# Designing a minibinder against an ArsR family regulator

The starting design is a helical minibinder of 84 residues, modelled with its second and third helices against an ArsR family transcriptional regulator from the Terrabacteria group. Structures and effects on binding all come from computation, with nothing measured.

Target: MIKASSKTLPKALPKAPLSNASSSSALSRSRARDVCQVQCFNQALVTQVSEAMPEEELLASAQVLFSALADRSRLKILLALSNERELCVCDVASLLNVKIAAASHHLRKLRDLKILKHRSDGKLAYYFLADERIVDVLSHALQQLSE

Starting binder: SFEEWVFGNLSLTAAQRKDLLLIYLSDLYKEPGLSEDQRDAKWDLHLDVMVLYEEFQDQGGTDDARFRRDAQAAFRAFKRRFNQ

In silico complex, binder last:
């Protein structure tokens, strides 16, 4: 399961009050002792953004999450498991119109990424979302794309 | 032992071995205190059995001996992982 961050995530990157110039101008250049020999960037904005940047570990977790979502078959599985639904491997194979071997591959990948959990009921294993919030992310994206 | 019963009884069909393996795994799911690795090992064996049975059926549903050998290999891999 992907742990929720204890830190506030930035909703949008802040903008420094800068002119609407379309390029770095010579006026922004200086001989300051920065890592850059020429000051070609808005130092106040960069500092503000850098201080608000999430930790690298959180960004790496986000990368893993979005990599799991970058597959149409896995998107279908996640959406089908929304609203606390549970599916066995045969249900997934039928949903995707694929062999059980292919459905098993996707389920193992989602389990390894901690996105799915499973339980047994008789001879069947049922799969469900470890955290429903992944579907909230997908639904929001789909709503935006459809607008 | 369960392994000797299921895989040593050559009169069992592939369908019967599949069902016995799935029932075995169902009983293990009821045990409290399993580690995440033990749960994953159970999950992997369940999927392996389902895949092997699909292959058995796709090849005509007649090679019970191949299913037995492959399922036993999967079971032994599961036991090694589960008991670590």
């Amino acid at each position: 399961m992907i742990k929720a961050s204890s830190k506030t995530l930035p909703k949008a990157l802040p903008k420094a009050p800068l002119s609407n110039a379309s390029s770095s101008s010579a006026l922004s250049r200086s001989r300051a002792r920065d890592v850059c020999q020429v000051q070609c960037f808005n130092q106040a904005l960069v500092t503000q953004v850098s201080e608000a940047m999430p930790e690298e570990e959180l960004l790496a977790s986000a990368q893993v999450l979005f990599s799991a979502l970058a597959d149409r078959s896995r998107l279908k599985i996640l959406l089908a498991l929304s609203n606390e639904r549970e599916l066995c491997v045969c249900d997934v194979a039928s949903l995707l119109n694929v062999k059980i071997a292919a459905a098993s591959h996707h389920l193992r990948k989602l389990r390894d990424l901690k996105i799915l959990k499973h339980r047994s009921d008789g001879k069947l294993a049922y799969y469900f979302l470890a955290d429903e919030r992944i579907v909230d992310v997908l639904s929001h994206a789909l709503q935006q794309l459809s607008e | 032992s369960f392994e000797e019963w299921v895989f040593g009884n050559l009169s069992l069909t592939a369908a019967q071995r599949k069902d016995l393996l799935l029932i075995y795994l169902s009983d293990l799911y009821k045990e409290p205190g399993l580690s995440e690795d033990q749960r994953d090992a159970k999950w992997d064996l369940h999927l392996d059995v389902m895949v092997l049975y699909e292959e058995f059926q796709d090849q005509g549903g007649t090679d019970d001996a191949r299913f037995r050998r492959d399922a036993q290999a999967a079971f032994r891999a599961f036991k090694r992982r589960f008991n670590q």

Binder helix 2 lies along the target's turn at Gly122 and Lys123. Helix 3 crosses the neighbouring strands and helices, placing hydrophobic side chains near Val89, Ile100 and Tyr127 and acidic ones near Lys99, Arg108, Arg111 and Lys114. Throughout, residues numbered 89 or higher are the target's, and lower numbers are the binder's. Each set of substitutions is made on the working design, the best so far.

1. What do Asp40Glu, Asp44Glu, Leu47Pro and Val51Ala do to helix 3? Both aspartates pair with Arg111, and Asp44 also with Arg108. Leu47 touches Val89, Ser104 and Arg108, while Val51 meets Ile100 and Ala101. Computed binding drops sharply, and no reliable complex emerges. Proline is a natural suspect because it disrupts a helix's backbone hydrogen bonds, though it is not tested alone.

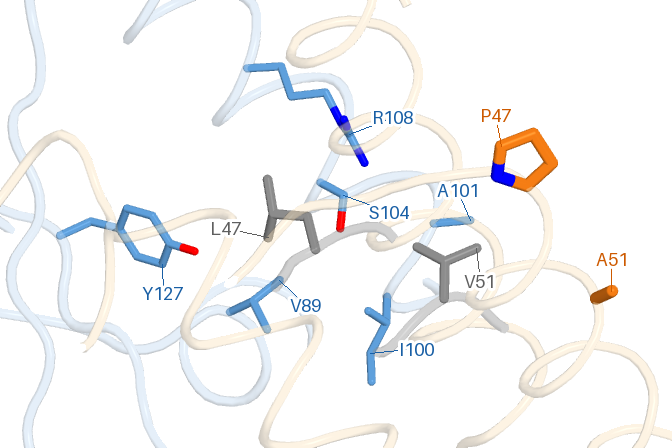
Leu47Pro and Val51Ala overlaid on the earlier pose near Val89, Ile100 and Arg108, with old side chains gray, new ones orange and target residues blue. Dashes in these pictures mark polar contacts in a single prediction; a bond that most other predictions lack is treated as absent in the text.

2. How about Leu22Asn, Tyr29Phe, Asp44Tyr and Glu54Gln? Leu22 rests on Lys123, Tyr29 hydrogen bonds to His118, Asp44 bridges the arginines, and Glu54 accepts backbone hydrogen bonds from Ile100 and Ala101. This is a much poorer predicted binder, with no settled placement. Removing negative charges opposite a basic surface may be responsible.

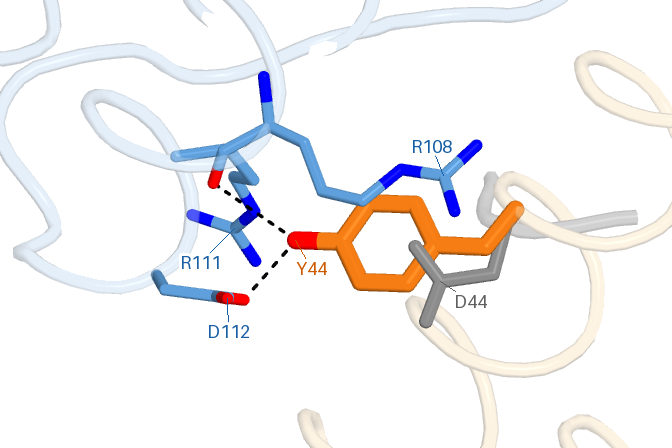
Asp44Tyr with target Arg108, Arg111 and Asp112.

3. What follows from Ile23Trp, Tyr29His, Asp40Leu and Asp44Glu? Ile23 touches Lys123, Tyr29 lies against His118 and Ser120, and the aspartates form salt bridges with the arginines. The design comes out far behind in the prediction, its position uncertain. Leucine cannot replace Asp40's charge, and tryptophan may crowd the turn, but their effects cannot be separated.

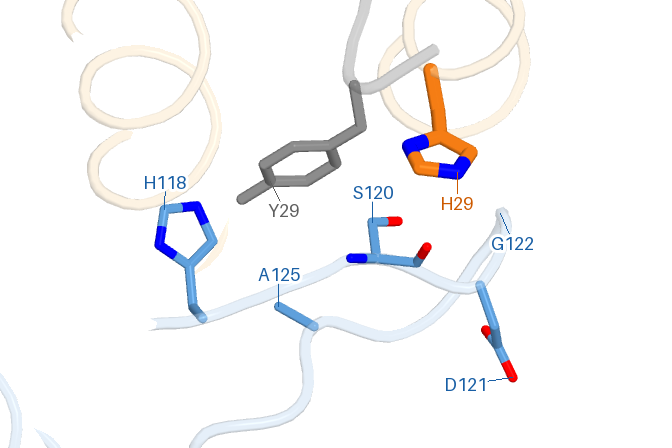
Tyr29His with target His118, Ser120 and Gly122.

4. How does the middle of the interface respond to Trp43Phe, His46Met, Met50Gln and Val51Ala? Trp43 sits among Leu107, Arg111, His118 and Tyr127, hydrogen bonding to the tyrosine. His46 covers Leu124 and Ala125, Met50 touches Val89 and Ile100, and Val51 meets Ile100 and Ala101. The modelled interface improves, making this the working design. Phe43 lies against His118, Arg119, Ser120 and Ala125, Met46 touches Ala125, and Gln50 and Ala51 keep their predecessors' partners. Ser26 gains a hydrogen bond to Ser120, and Asp40 one to His118, although it also nears the like-charged Asp112. Smaller side chains may let the binder settle against the strands, but no single substitution can take the credit.

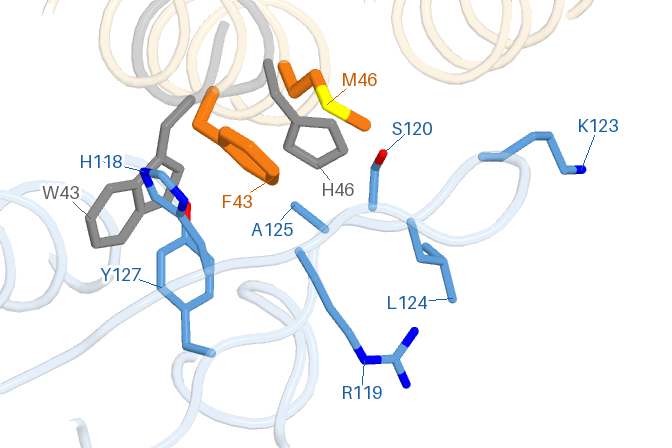
Trp43Phe and His46Met with target His118, Ser120, Ala125 and Tyr127.

5. What happens with Leu22Phe, Asp40Glu, Phe43Asn and Gln50Leu? The outgoing residues contact Lys123, Arg111 and His118, the strands, and Val89 and Ile100, respectively. Computed binding goes down steeply. Glu40 loses the salt bridge and hydrogen bond yet stays near Asp112. Asn43 hydrogen bonds to Tyr127 but covers less of the strands, and Leu50 retains only Ile100. Positions 19, 22 and 23 all lose Lys123, suggesting a weakened hold along both helices.

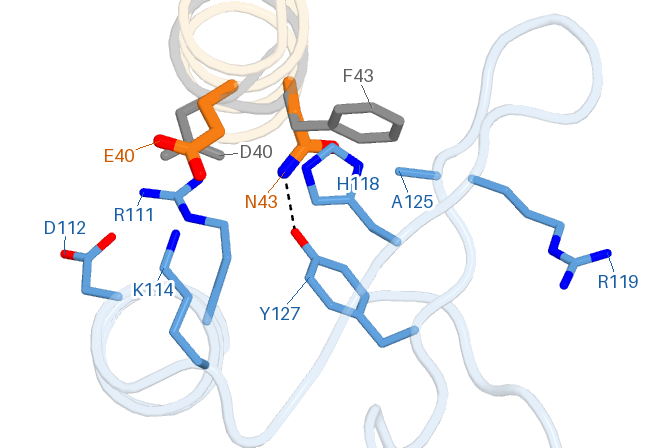
Phe43Asn and Asp40Glu with target Arg111, Asp112, His118 and Tyr127.

6. Where do Asp19Asn, Ser26Ile, Asp44Gly and Leu47Gly lead? Asp19 pairs with Lys123, Ser26 hydrogen bonds to Ser120 and the Gly122 backbone, and Asp44 and Leu47 both lie against Arg108. They are predicted to impair binding severely, leaving no trustworthy arrangement. Polar partners and central packing are removed together, and the glycines probably destabilize helix 3 too.

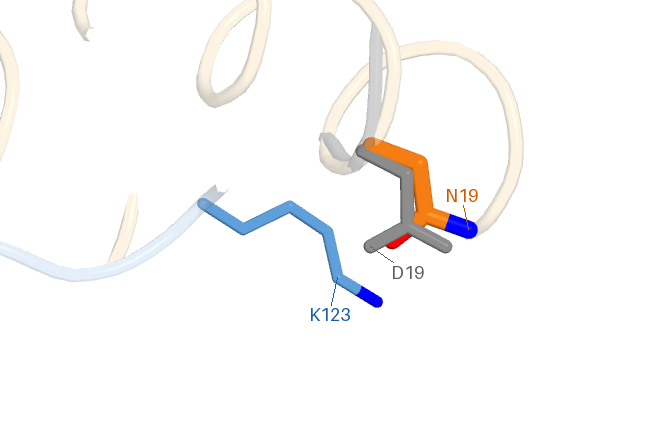
Asp19Asn overlaid on the earlier pose beside target Lys123.

7. What is the effect of Leu21Ile, Lys42Ala, Gln50Met and Arg76Asp? Leu21 and Arg76 have no lasting target contact, Lys42 hydrogen bonds to Ser120, and Gln50 touches Val89 and Ile100. The result is a better predicted binder and becomes the working design. Met50 touches only Ile100, the other new residues make no steady contact, and Tyr29 gains packing and hydrogen bonds with His118. These contacts do not clearly explain the gain. Reduced positive charge may suit the basic target, and alanine may steady helix 3.

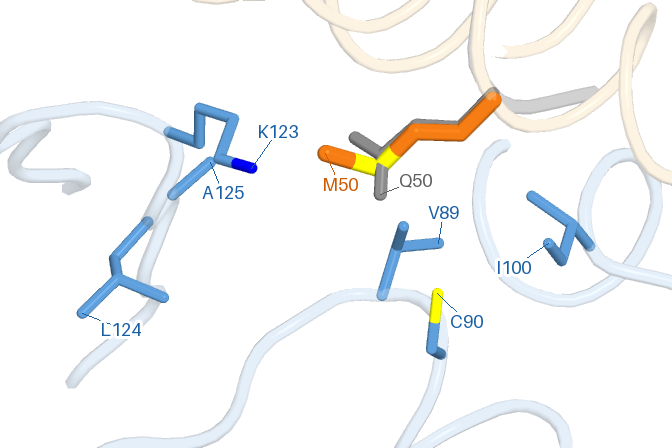
Gln50Met with target Val89, Cys90 and Ile100.

8. How do Lys30Arg, Phe43Leu, Leu47Ile and Glu54Ile compare? Lys30 pairs with Asp121, Phe43 covers His118, Ala125 and Tyr127, Leu47 meets Val89, Ser104 and Tyr127, and Glu54 binds the Ile100 backbone. The modelled interface deteriorates badly, with no dependable docking. The central side chains remain hydrophobic, so their shape may matter, though the loss of Glu54's carboxylate could also explain it.

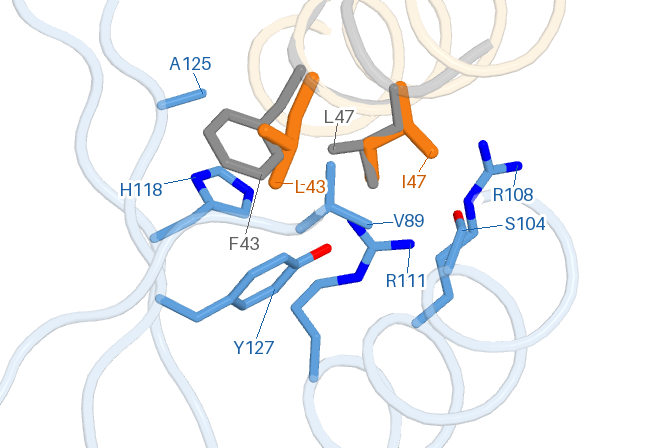
Leu47Ile and Phe43Leu overlaid on the earlier pose near target Val89, His118 and Tyr127.

9. What about Ser26Thr, Tyr29Glu, Leu47Ile and Asp58Asn? Ser26 bonds to Ser120 and Gly122, Tyr29 spans His118 through Ser120, Leu47 reaches Val89, Ser104 and Tyr127, and Asp58 pairs with Lys99. Computed binding goes down. Thr26 keeps the Gly122 bond, and Glu29 bonds to Ser120. Asn58 only grazes Lys99, which now pairs with Glu55. Ile47 touches just Val89 and Met50 loses Ile100, so thinner central packing is a plausible cause.

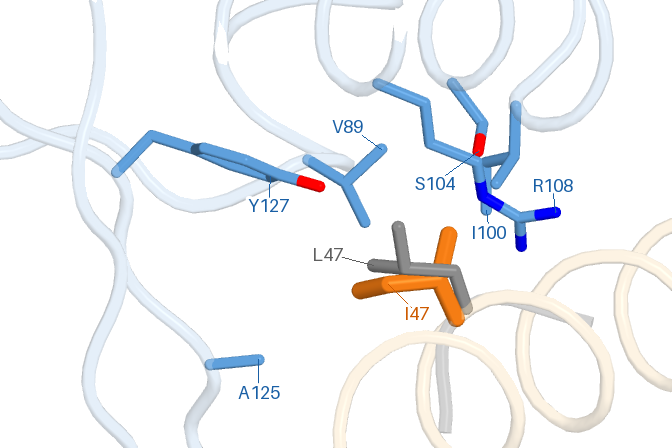
Leu47Ile with target Val89, Ser104 and Tyr127.

10. What comes of Leu22Tyr, Lys30Phe, Glu36Asn and Asp44Asn? Leu22 brushes the turn, Lys30 pairs with Asp121, Glu36 with Lys114, and Asp44 with Arg108 and Arg111. The design falls far behind in the prediction and cannot be placed with confidence. Asparagine resembles aspartate in size but lacks its charge, and the combined loss of salt bridges is a likely reason.

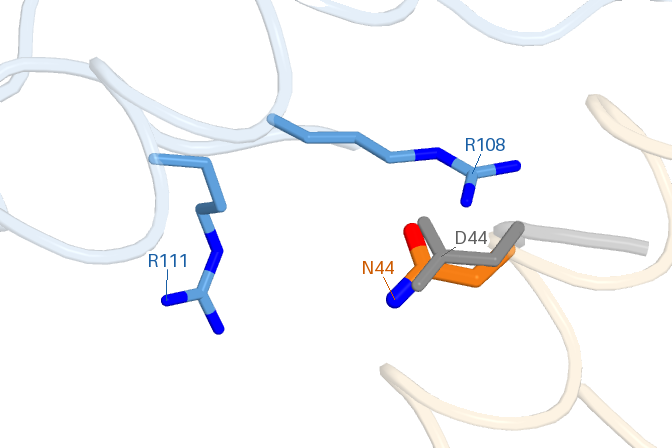
Asp44Asn with target Arg108 and Arg111.

11. How do Arg17Met, Leu20Glu, Tyr29Glu and Met50Gln fare? Arg17 and Leu20 make no steady contact, Tyr29 lies along His118 through Ser120 and bonds to His118, and Met50 touches Ile100. Computed binding goes up, and this becomes the working design. Positions 17 and 20 still lack contacts, and Gln50 keeps Ile100. Glu29 hydrogen bonds to Ser120, while Ser26 and Lys30 gain bonds to that same residue. This network and a more negative binder may both help. Tyr29Glu also appears in design 9, and position 50 has now changed both ways in improved designs, so neither has a proven benefit alone.

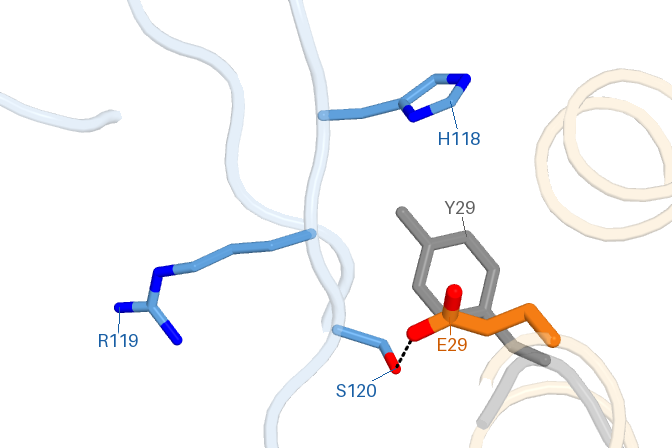
Tyr29Glu with target His118, Arg119 and Ser120.

12. What do Asp19Lys, Leu22Ser, Lys30Ala and Asp44Asn bring? Asp19 and Leu22 hold Lys123, Lys30 bonds to Ser120, and Asp44 pairs with the arginines. Predicted binding is much weaker, and the binder's location is unresolved. Lys19 would put a positive charge beside Lys123, probably compounding the loss of Asp44's charge.

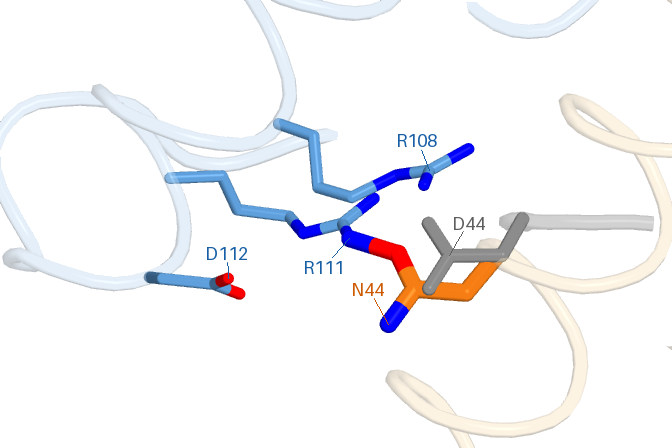
Asp44Asn with target Arg108, Arg111 and Asp112.

13. What results from Glu29Pro, Glu36Gln, Phe43Leu and Asp44Thr? Glu29 bonds to Ser120, Glu36 and Asp44 form salt bridges, and Phe43 covers the strands. The set is predicted to impair binding greatly and yields no convincing complex. Proline may distort helix 2, while helix 3 gives up both charge and a flat aromatic face.

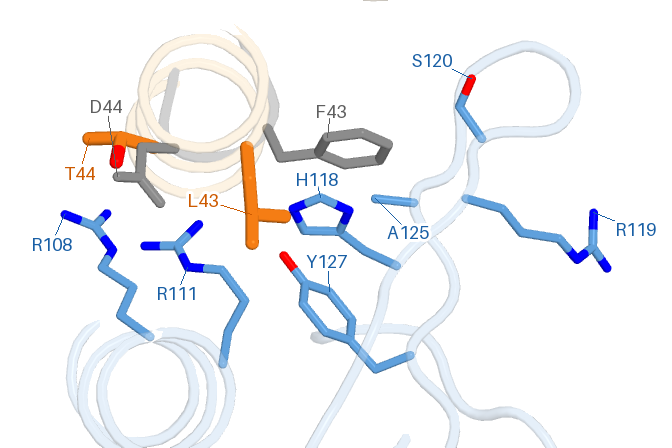
Phe43Leu and Asp44Thr overlaid on the earlier pose near target Arg108, Arg111 and His118.

14. How do Asp19Ser, Asp40Glu, Phe43Leu and Asp48Val play out? The aspartates pair with Lys123, Arg111 and Arg108, respectively, and Phe43 rests on the strands. This is a far poorer predicted binder, with an uncertain binding mode. Asp44 remains, which suggests that it cannot carry the interface when surrounding charges and packing change.

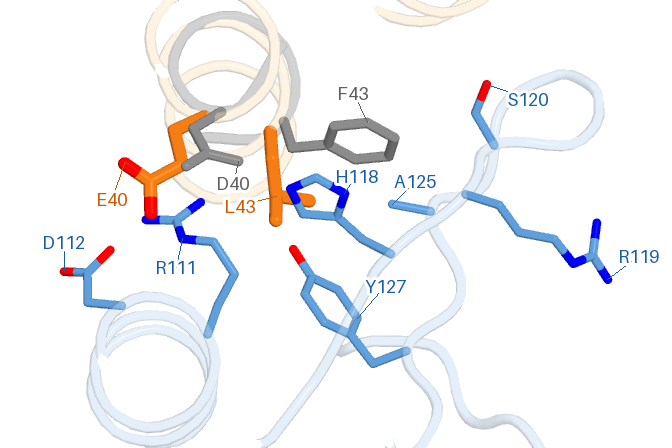
Phe43Leu and Asp40Glu overlaid on the earlier pose near target Arg111, Asp112 and His118.

15. What happens under Leu22Phe, Glu36Arg, Arg39Leu and Asp40Ser? Leu22 touches Lys123, Glu36 pairs with Lys114, Arg39 skims His118, and Asp40 engages Arg111 and His118. Computed binding falls heavily, and no pose is well supported. Arg36 would probably repel Lys114, and serine cannot preserve Asp40's salt bridge.

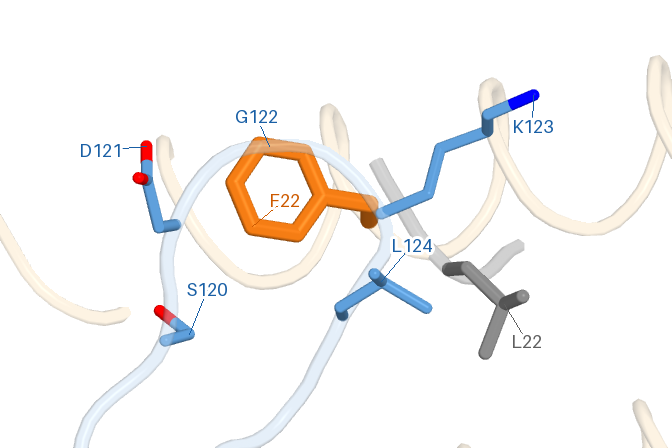
Leu22Phe overlaid on the earlier pose near target Gly122, Lys123 and Leu124.

16. What do Gln16Glu, Met46Tyr, Leu47Met and Ala51Glu change? Gln16 has no steady contact, Met46 covers Leu124 and Ala125, Leu47 meets Val89, Ser104, Arg108 and Tyr127, and Ala51 touches Ile100 and Ala101. The design comes out far behind in the prediction. Yet Tyr46 adds a hydrogen bond to the Ala125 backbone, Met47 also reaches Leu107, and Glu51 bonds to Ser104 and Arg108 while leaving Ile100. Meanwhile, Ser26 loses its bonds to Ser120, and Glu29 its packing there. Added bulk may shift the binder, though the contacts only partly explain so large a drop.

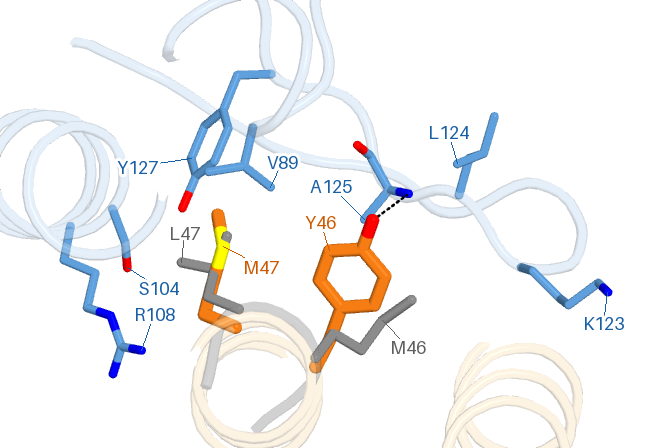
Leu47Met and Met46Tyr with target Val89, Arg108, Ala125 and Tyr127.

Design 11 is the best overall, a far better predicted binder than the start, with a confidently modelled interface. It carries Arg17Met, Leu20Glu, Leu21Ile, Tyr29Glu, Lys42Ala, Trp43Phe, His46Met, Met50Gln, Val51Ala and Arg76Asp.

Final binder: SFEEWVFGNLSLTAAQMKDEILIYLSDLEKEPGLSEDQRDAAFDLMLDVQALYEEFQDQGGTDDARFRRDAQAAFDAFKRRFNQ

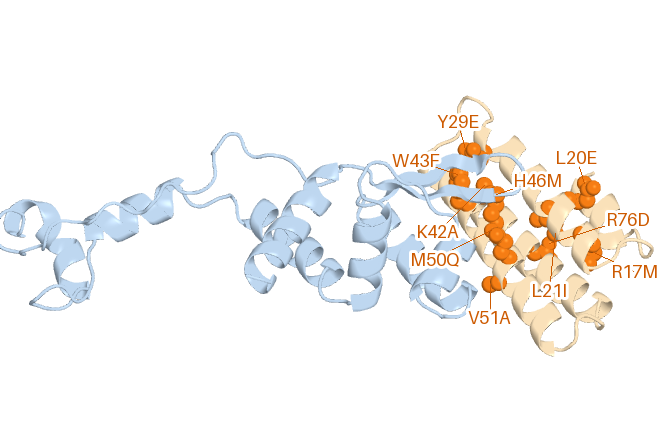
The final complex, with the target pale blue, the binder pale orange and side chains that differ from the start as orange spheres.

What does this target want from a binder? Since substitutions always come in groups, the preferences are inferred from patterns. The predictions favor acidic side chains facing its basic residues: Asp19 at Lys123, Glu36 at Lys114, Asp40, Asp44 and Asp48 at Arg108 and Arg111, and Glu54 and Asp58 near Lys99. Every design that replaces Asp40 or Asp44 does much worse, even with glutamate.

At the centre, they favor an aromatic residue at 43, Met46 over Leu124 and Ala125, Leu47 between Val89 and Tyr127, and a small residue at 51. Position 50 accepts glutamine or methionine. On helix 2, Leu22 and Ile23 cradle Lys123, while Ser26, Glu29 and Lys30 supply hydrogen bonds to Ser120. The predictions argue against proline or glycine within these helices, neutralizing or reversing the salt-bridging acids, and enlarging the central side chains just to add contacts.